The starting design is a 71-residue minibinder that lays one of its strands alongside a strand of its target, a DUF469 domain-containing protein from Burkholderia, and rests its first helix on the adjoining surface.

Target sequence: MSQGHNRRQRKKLHIGEFQELAFNATAHYRNEMTDLERGELIDAFIDFVEANGLLTVASADEGIGAYVISGAPRGTTTDADRELVRGWLAARPELSDVKVSEFSDAWYPEA

Starting binder sequence: PPRYFQARNEAVADLLRSEDDYTVEVSEDGDRATLTFPSLIVAFSIPPGRRLDADFDPSDPDALLEVFERQ

A model of the two together, with the target as the first chain:
């Protein structure tokens, strides 16, 4: 409930119409990868994400996992962003089992 | 700002406490950091409003923990 918050407060708190959405994306390696290959994959992924106005924390172990948010000052991620990330991962021949999550709140993740 | 990465930062902080053998690379523009552990690579975007100080030592695990634990 955000009753008692005016528009300025909602904007400062990132609630209501100013909610910022984030999502997770994962994929598995089809085959074993070297340290160099994993590093090149994660760098390429982050380059793509940032080129599309997004920011991420990404990890590469037995697969790639990423948490994605908007890089725009008052932006949020959209379904188009989820599809961009899904498409990039699905196009990689070394990756399989691509999953992109539903949205979560970037500021209040337990909610 | 840094709080919206908090869950990821706590996981990275746990890795930093449990692993001694890792390297750190920060991009020339200061907008990305990459941590390379023996079995895991973690990389993250640094938001435009959060600049690493010129004195930041990426080889100092305490400095890295401060970035990840606090925010």
């Amino acid at each position: 409930m955000s009753q008692g918050h005016n528009r300025r407060q909602r904007k400062k708190l990132h609630i209501g119409e100013f909610q910022e959405l984030a999502f997770n994306a994962t994929a598995h390696y089809r085959n074993e990868m070297t340290d160099l290959e994993r590093g090149e994959l994660i760098d390429a992924f982050i380059d793509f994400v940032e080129a599309n106005g997004l920011l991420t924390v990404a990890s590469a172990d037995e697969g790639i996992g990423a948490y994605v948010i908007s890089g725009a000052p008052r932006g949020t991620t959209t379904d188009a962003d989820r599809e961009l990330v899904r498409g990039w991962l699905a196009a990689r021949p070394e990756l399989s089992d691509v999953k992109v999550s539903e949205f979560s709140d970037a500021w209040y993740p337990e909610a | 700002p840094p709080r919206y990465f908090q869950a990821r930062n706590e996981a990275v902080a746990d890795l930093l406490r449990s692993e001694d053998d890792y390297t750190v690379e920060v991009s020339e523009d200061g907008d990305r950091a990459t941590l390379t552990f023996p079995s895991l690579i973690v990389a993250f975007s640094i938001p435009p409003g959060r600049r690493l100080d010129a004195d930041f030592d990426p080889s100092d695990p305490d400095a890295l923990l401060e970035v990840f634990e606090r925010q």

All structures and binding outcomes here are computed, with no measurements behind them.

In the binder's third strand, Ile41, Ala43 and Ser45 form backbone hydrogen bonds with target Ala60, Ala58 and Thr56. From the binder's first helix, Tyr4, Phe5 and Arg8 cover a nonpolar patch formed by target Val57, Ile69 and Ala106. Each variant is compared with the reference, the best design so far.

Ile41Phe enlarges a strand residue that lies against target Arg38 and Ile42. If this change is made, the binder is predicted to bind less well. No reliable pose emerges, but an aromatic ring may fit poorly beside the target helix. Ile41 stays.

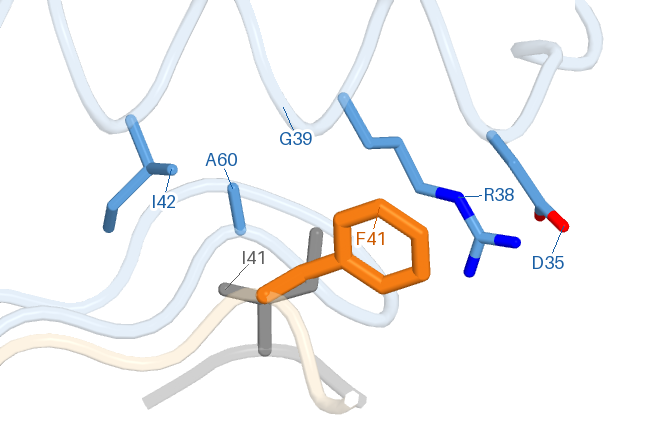
Ile41Phe near target Arg38, Ile42 and Ala60, with the old side chain gray, the new one orange and target residues blue. The close-ups each come from a single predicted structure, whose polar contacts are dashed; only those that persist from model to model count as bonds in the text.

Tyr4Arg and Val42Gly together replace a helix residue touching target Ile69 and Ala106 and a strand residue grazing target Val57 to Ser59. The pair seems to diminish predicted affinity and is dropped. The pose is uncertain; either lost aromatic packing or a strand loosened by glycine could be responsible.

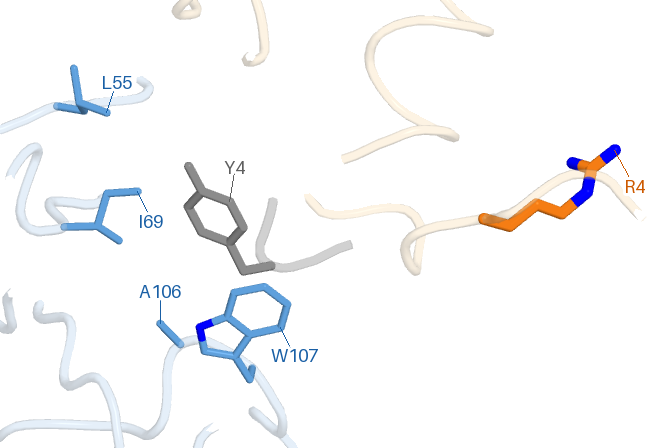
Tyr4Arg, laid onto the earlier pose, with target Leu55, Ile69, Ala106 and Trp107.

Arg8Met removes the charge from a helix residue resting on target Val57. This variant probably binds as strongly as the reference, by prediction, and is not adopted. Methionine also reaches Val57, suggesting that a long, flexible chain suffices here.

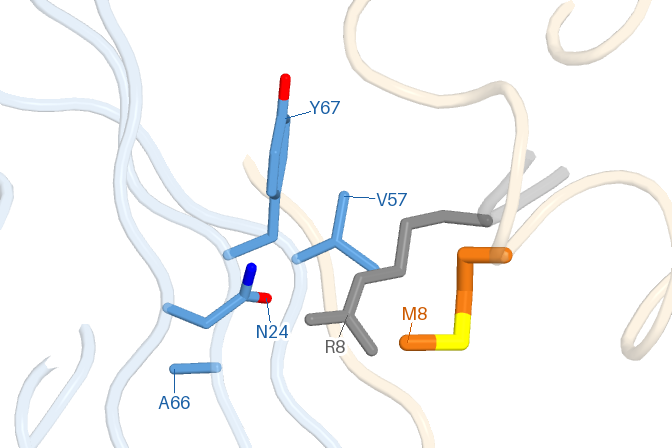
Arg8Met beside target Asn24, Val57 and Tyr67.

Tyr4Gln puts an amide in place of the ring that meets target Ile69 and Ala106. After this change, computed affinity is higher, and the variant becomes the reference. Gln4 contacts target Ala106 and Tyr108, the backbones of binder Arg3 and Gln4 hydrogen-bond to that of Ala106, and binder Pro2 settles on target Ile69 and Ala106. The slimmer side chain may let the start of the helix approach more closely.

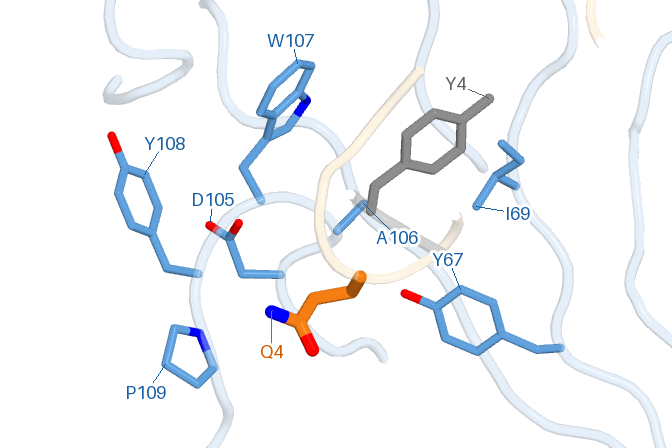
Tyr4Gln among target Ile69, Ala106, Trp107 and Tyr108.

Ser45Glu alters a strand residue that touches target Leu55 and hydrogen-bonds to target Glu50 and Thr56. Applied to the reference, it yields a far looser binder in the model and is discarded. No dependable pose results, but glutamate would plausibly turn the hydrogen bond with Glu50 into repulsion.

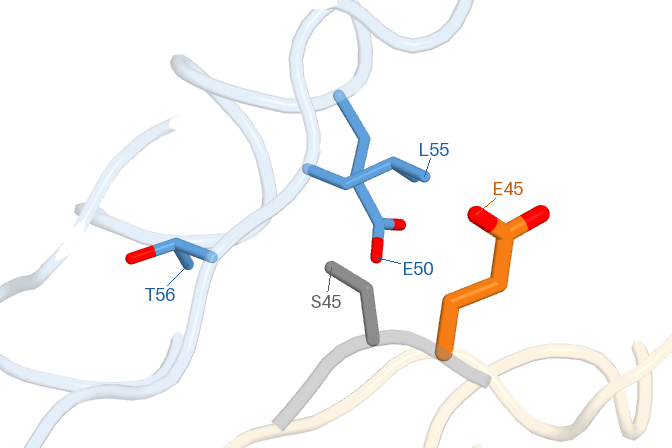
Ser45Glu, laid onto the earlier pose, with target Glu50, Leu55 and Thr56.

Ile41Arg brings a charge to the position beside target Arg38 and Ile42. With this change, the binder is expected to bind far worse, so isoleucine remains. Its placement is unresolved, though a long cation would likely suit neither Arg38 nor the nonpolar Ile42.

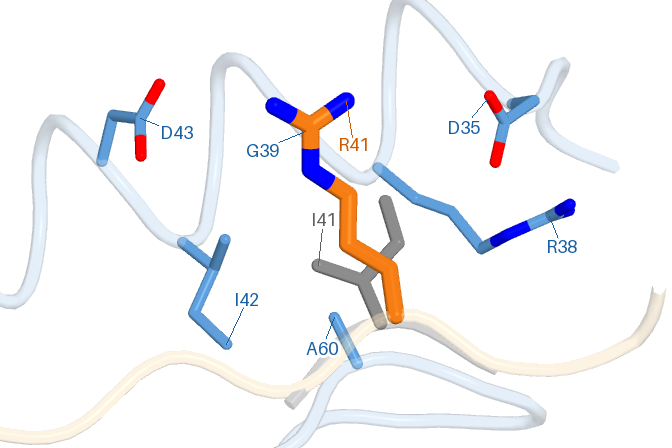
Ile41Arg near target Asp35, Arg38, Ile42 and Asp43.

Phe44Ile trims a third-strand residue lying on target Val57. It appears to enhance predicted affinity greatly and is carried forward. Ile44 touches the same valine, so the contacts do not explain the gain; a beta-branched side chain may favor the strand conformation or fit more snugly.

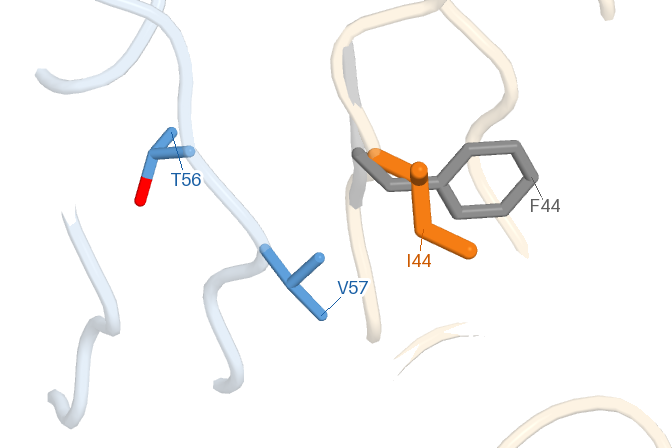
Phe44Ile beside target Thr56 and Val57.

Gln4Ile and Ile41Lys change the residue lining target Ala106 to Tyr108 and the one against target Arg38 and Ile42. The variant is predicted to bind much less strongly and is set aside. It has no trustworthy pose. Lysine may share arginine's difficulty at position 41, but the effects of the two changes cannot be separated.

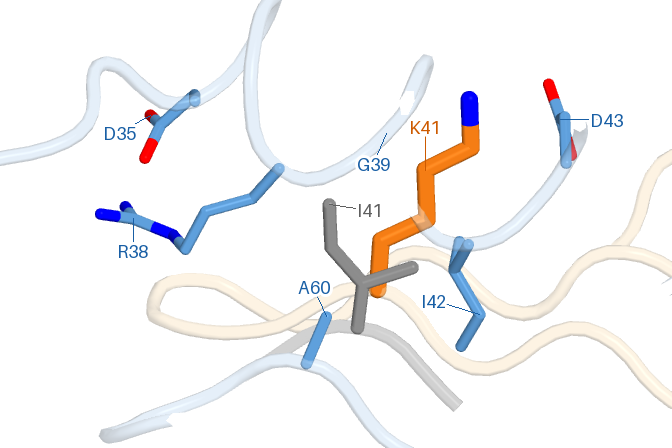
Ile41Lys near target Asp35, Arg38, Ile42 and Ala60.

Phe5Leu shrinks a helix residue that now spans target Thr56, Val57, Tyr67 and Ile69. After this change, modelled affinity is far lower, and Phe5 stays. Leucine reaches only Tyr67 and Ile69, and binder Pro2 loses its contacts. New ones elsewhere, including binder Phe68 on target Val57, apparently cannot replace the ring's broad coverage.

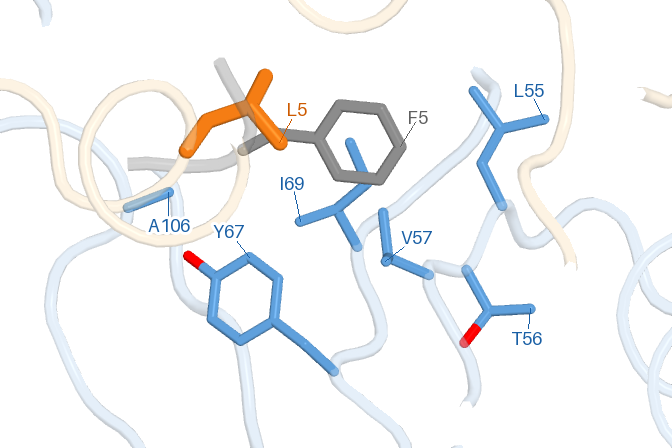
Phe5Leu with target Thr56, Val57, Tyr67 and Ile69.

Pro2Ile replaces the residue just before the helix, which sits on target Ile69, Ala106 and Trp107. It yields a binder computed to match the reference, which stands. Ile2 only brushes the target, and binder Arg3 trades its backbone bond to target Ala106 for a salt bridge with target Glu20. Gains and losses may cancel.

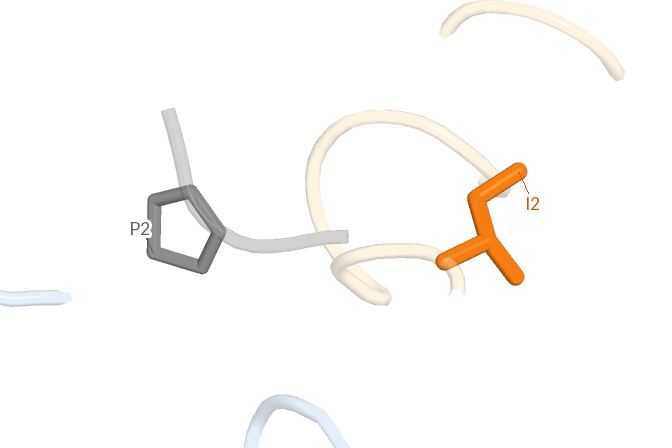
Pro2Ile, with the old binder laid onto the new pose.

Gln4Val and Arg8Leu alter helix residues that contact target Ala106 to Tyr108 and target Val57 and Tyr67, respectively. If both are made, predicted binding is far worse, and neither is kept. Neither new residue holds a steady contact, and binder Phe5 loses target Tyr67. These shorter, branched chains may lack the necessary reach.

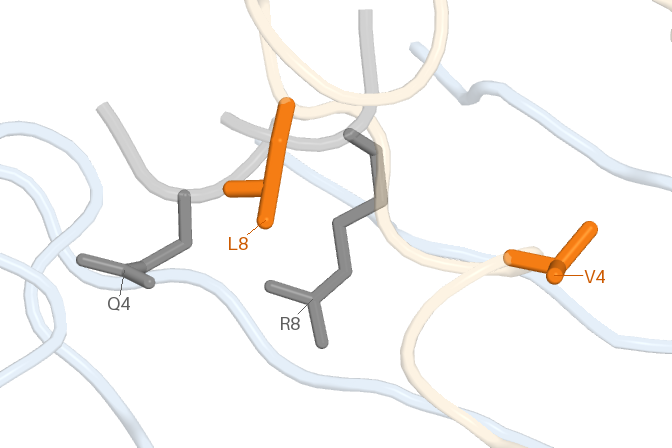
Gln4Val and Arg8Leu, with the old binder laid onto the new pose.

Pro2Leu exchanges the proline lying on target Ile69, Ala106 and Trp107. It seems to leave computed affinity intact, and the reference is unchanged. Leu2 makes only glancing contact, but binder Pro1 reaches target Trp107 and Tyr108 while binder Arg3 pairs with target Glu20, perhaps in compensation.

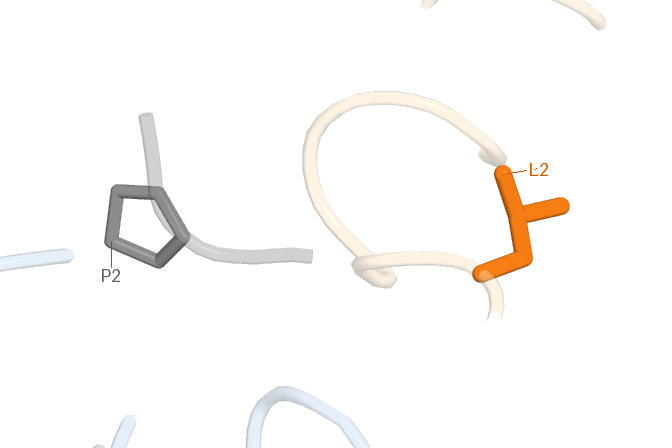
Pro2Leu, with the old binder superposed on the new pose.

Arg3Leu and Asn9Val make the helix less polar. Binder Arg3 touches target Trp107 and bonds to the backbone of target Ala106, whereas binder Asn9 skims target Val57. This variant probably binds more strongly, according to the model, and becomes the reference. The contacts are unchanged and do not single out either change, though both may better suit their nonpolar neighbors.

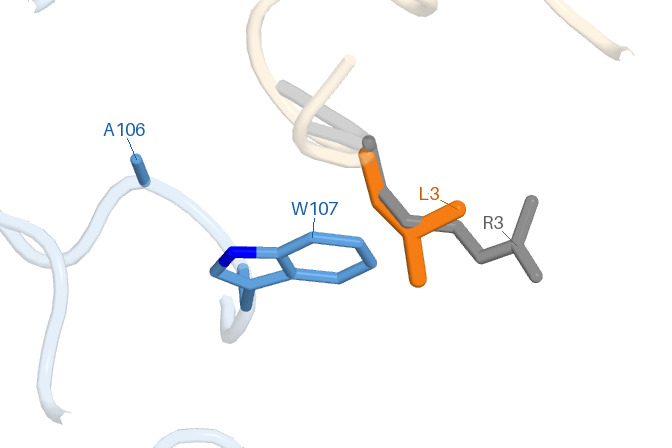
Arg3Leu beside target Ala106 and Trp107.

Leu40Arg changes a third-strand residue adjoining target Asp61. Afterward, predicted affinity is about the same, and the reference holds. Arginine lies against Asp61 without forming a salt bridge, which may be why the opposite charges bring no clear benefit.

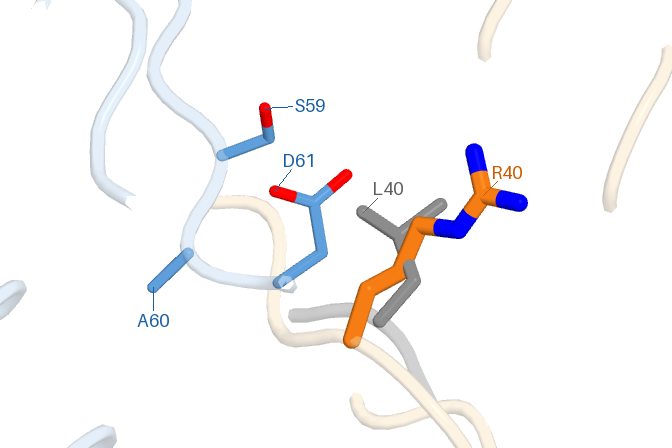
Leu40Arg with target Ser59, Ala60 and Asp61.

Arg32Glu is combined with Ser45Lys. Binder Arg32, in the second strand, rests on target Ile46 and forms salt bridges with target Asp47 and Glu50; binder Ser45 hydrogen-bonds to target Glu50 and Thr56. The pair yields a far looser predicted binder and is rejected. Lys45 gains a salt bridge to Glu50 but loses serine's side-chain bond to the Thr56 backbone, while Glu32 faces target Asp43, Asp47 and Glu50. Repulsion is a likely cause, although neither change is tested alone.

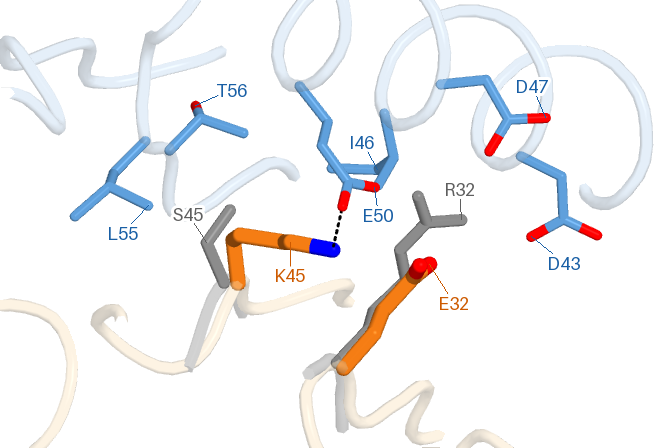
Ser45Lys and Arg32Glu with target Asp43, Asp47, Glu50 and Thr56.

Pro2His introduces a polar ring where proline meets target Ile69, Ala106 and Trp107. If it is made, the binder is expected to bind worse, so proline stays. His2 merely grazes Trp107. Isoleucine and leucine give up similar contacts without penalty, so histidine's polarity or the missing salt bridge to target Glu20 may make the difference.

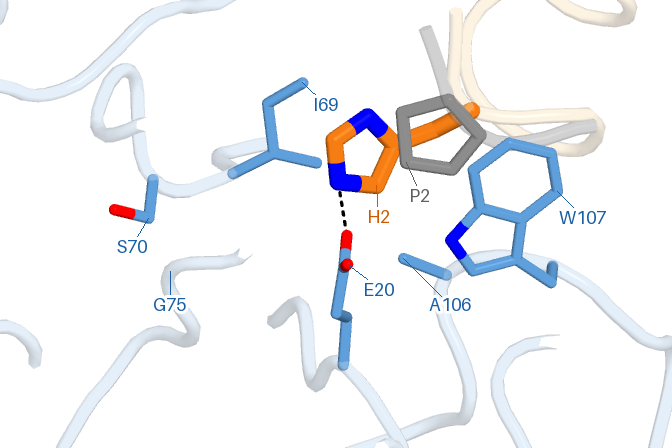
Pro2His near target Glu20, Ile69, Ala106 and Trp107.

Leu40Arg, beside target Asp61, is now paired with Arg70Asp, near the binder's C-terminus, where arginine has no lasting target contact. Together they seem to enhance predicted affinity, and both are kept. Arg40 lies against Asp61, and Asp70 brushes target Trp107. Binder Phe5 and Pro48 gain target Leu55, and binder Asp31 is no longer close to target Glu50, although binder Ile41 loses target Ile42. Since Leu40Arg alone is neutral, Arg70Asp presumably contributes, by itself or in combination, and perhaps indirectly.

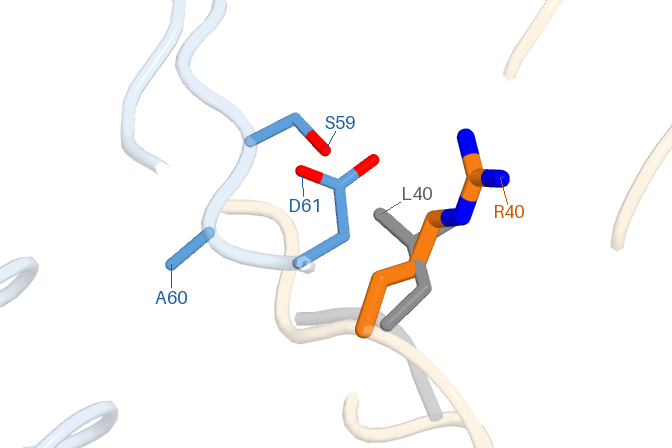
Leu40Arg beside target Ser59, Ala60 and Asp61.

Arg8His shortens the helix residue lying across target Val57 and Tyr67. The variant is computed to bind less strongly and is not retained. Histidine keeps both partners, but binder Pro48 leaves target Leu55 and binder Asp31 again nears target Glu50. A rigid ring may accommodate this surface less readily than arginine or methionine.

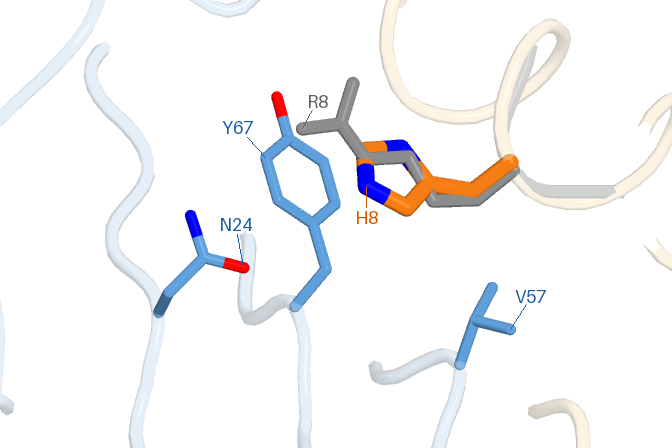
Arg8His with target Asn24, Val57 and Tyr67.

The best design overall carries Arg3Leu, Tyr4Gln, Asn9Val, Leu40Arg, Phe44Ile and Arg70Asp. It is predicted to bind far better than the start, with a confidently modelled interface.

Final binder sequence: PPLQFQARVEAVADLLRSEDDYTVEVSEDGDRATLTFPSRIVAISIPPGRRLDADFDPSDPDALLEVFEDQ

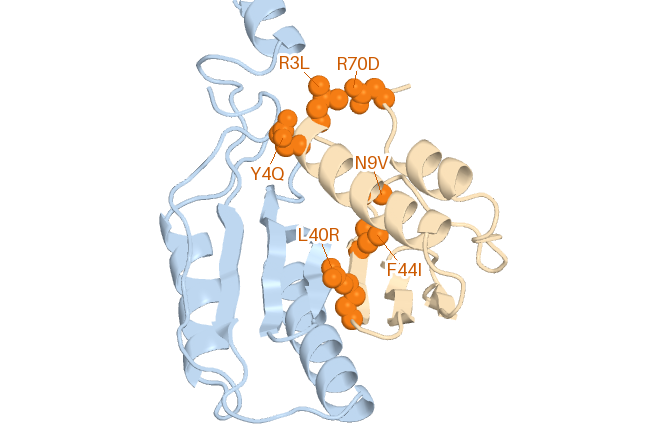
The whole final complex, with the target pale blue, the binder pale orange and side chains that differ from the start as orange spheres.

For this target, the predictions favor a binder strand that pairs through positions 41, 43 and 45 with target Ala60, Ala58 and Thr56. That strand does best with isoleucine rather than phenylalanine at 41 and 44, and with a small hydrogen-bonding serine at 45. A positive residue at binder position 32 complements the target's acidic helix.

In the binder's first helix, the predictions favor glutamine at 4 against the target loop around Ala106, a broad aromatic ring at 5 and a long, flexible chain at 8. Nonpolar residues at 3 and 9 help as a pair, as do Arg40 and Asp70, while position 2 accepts proline, isoleucine or leucine. They disfavor histidine at 2 or 8, leucine at 5, short branched chains at both 4 and 8, a bulky or positive residue at 41, and acidic side chains facing target Asp47 and Glu50.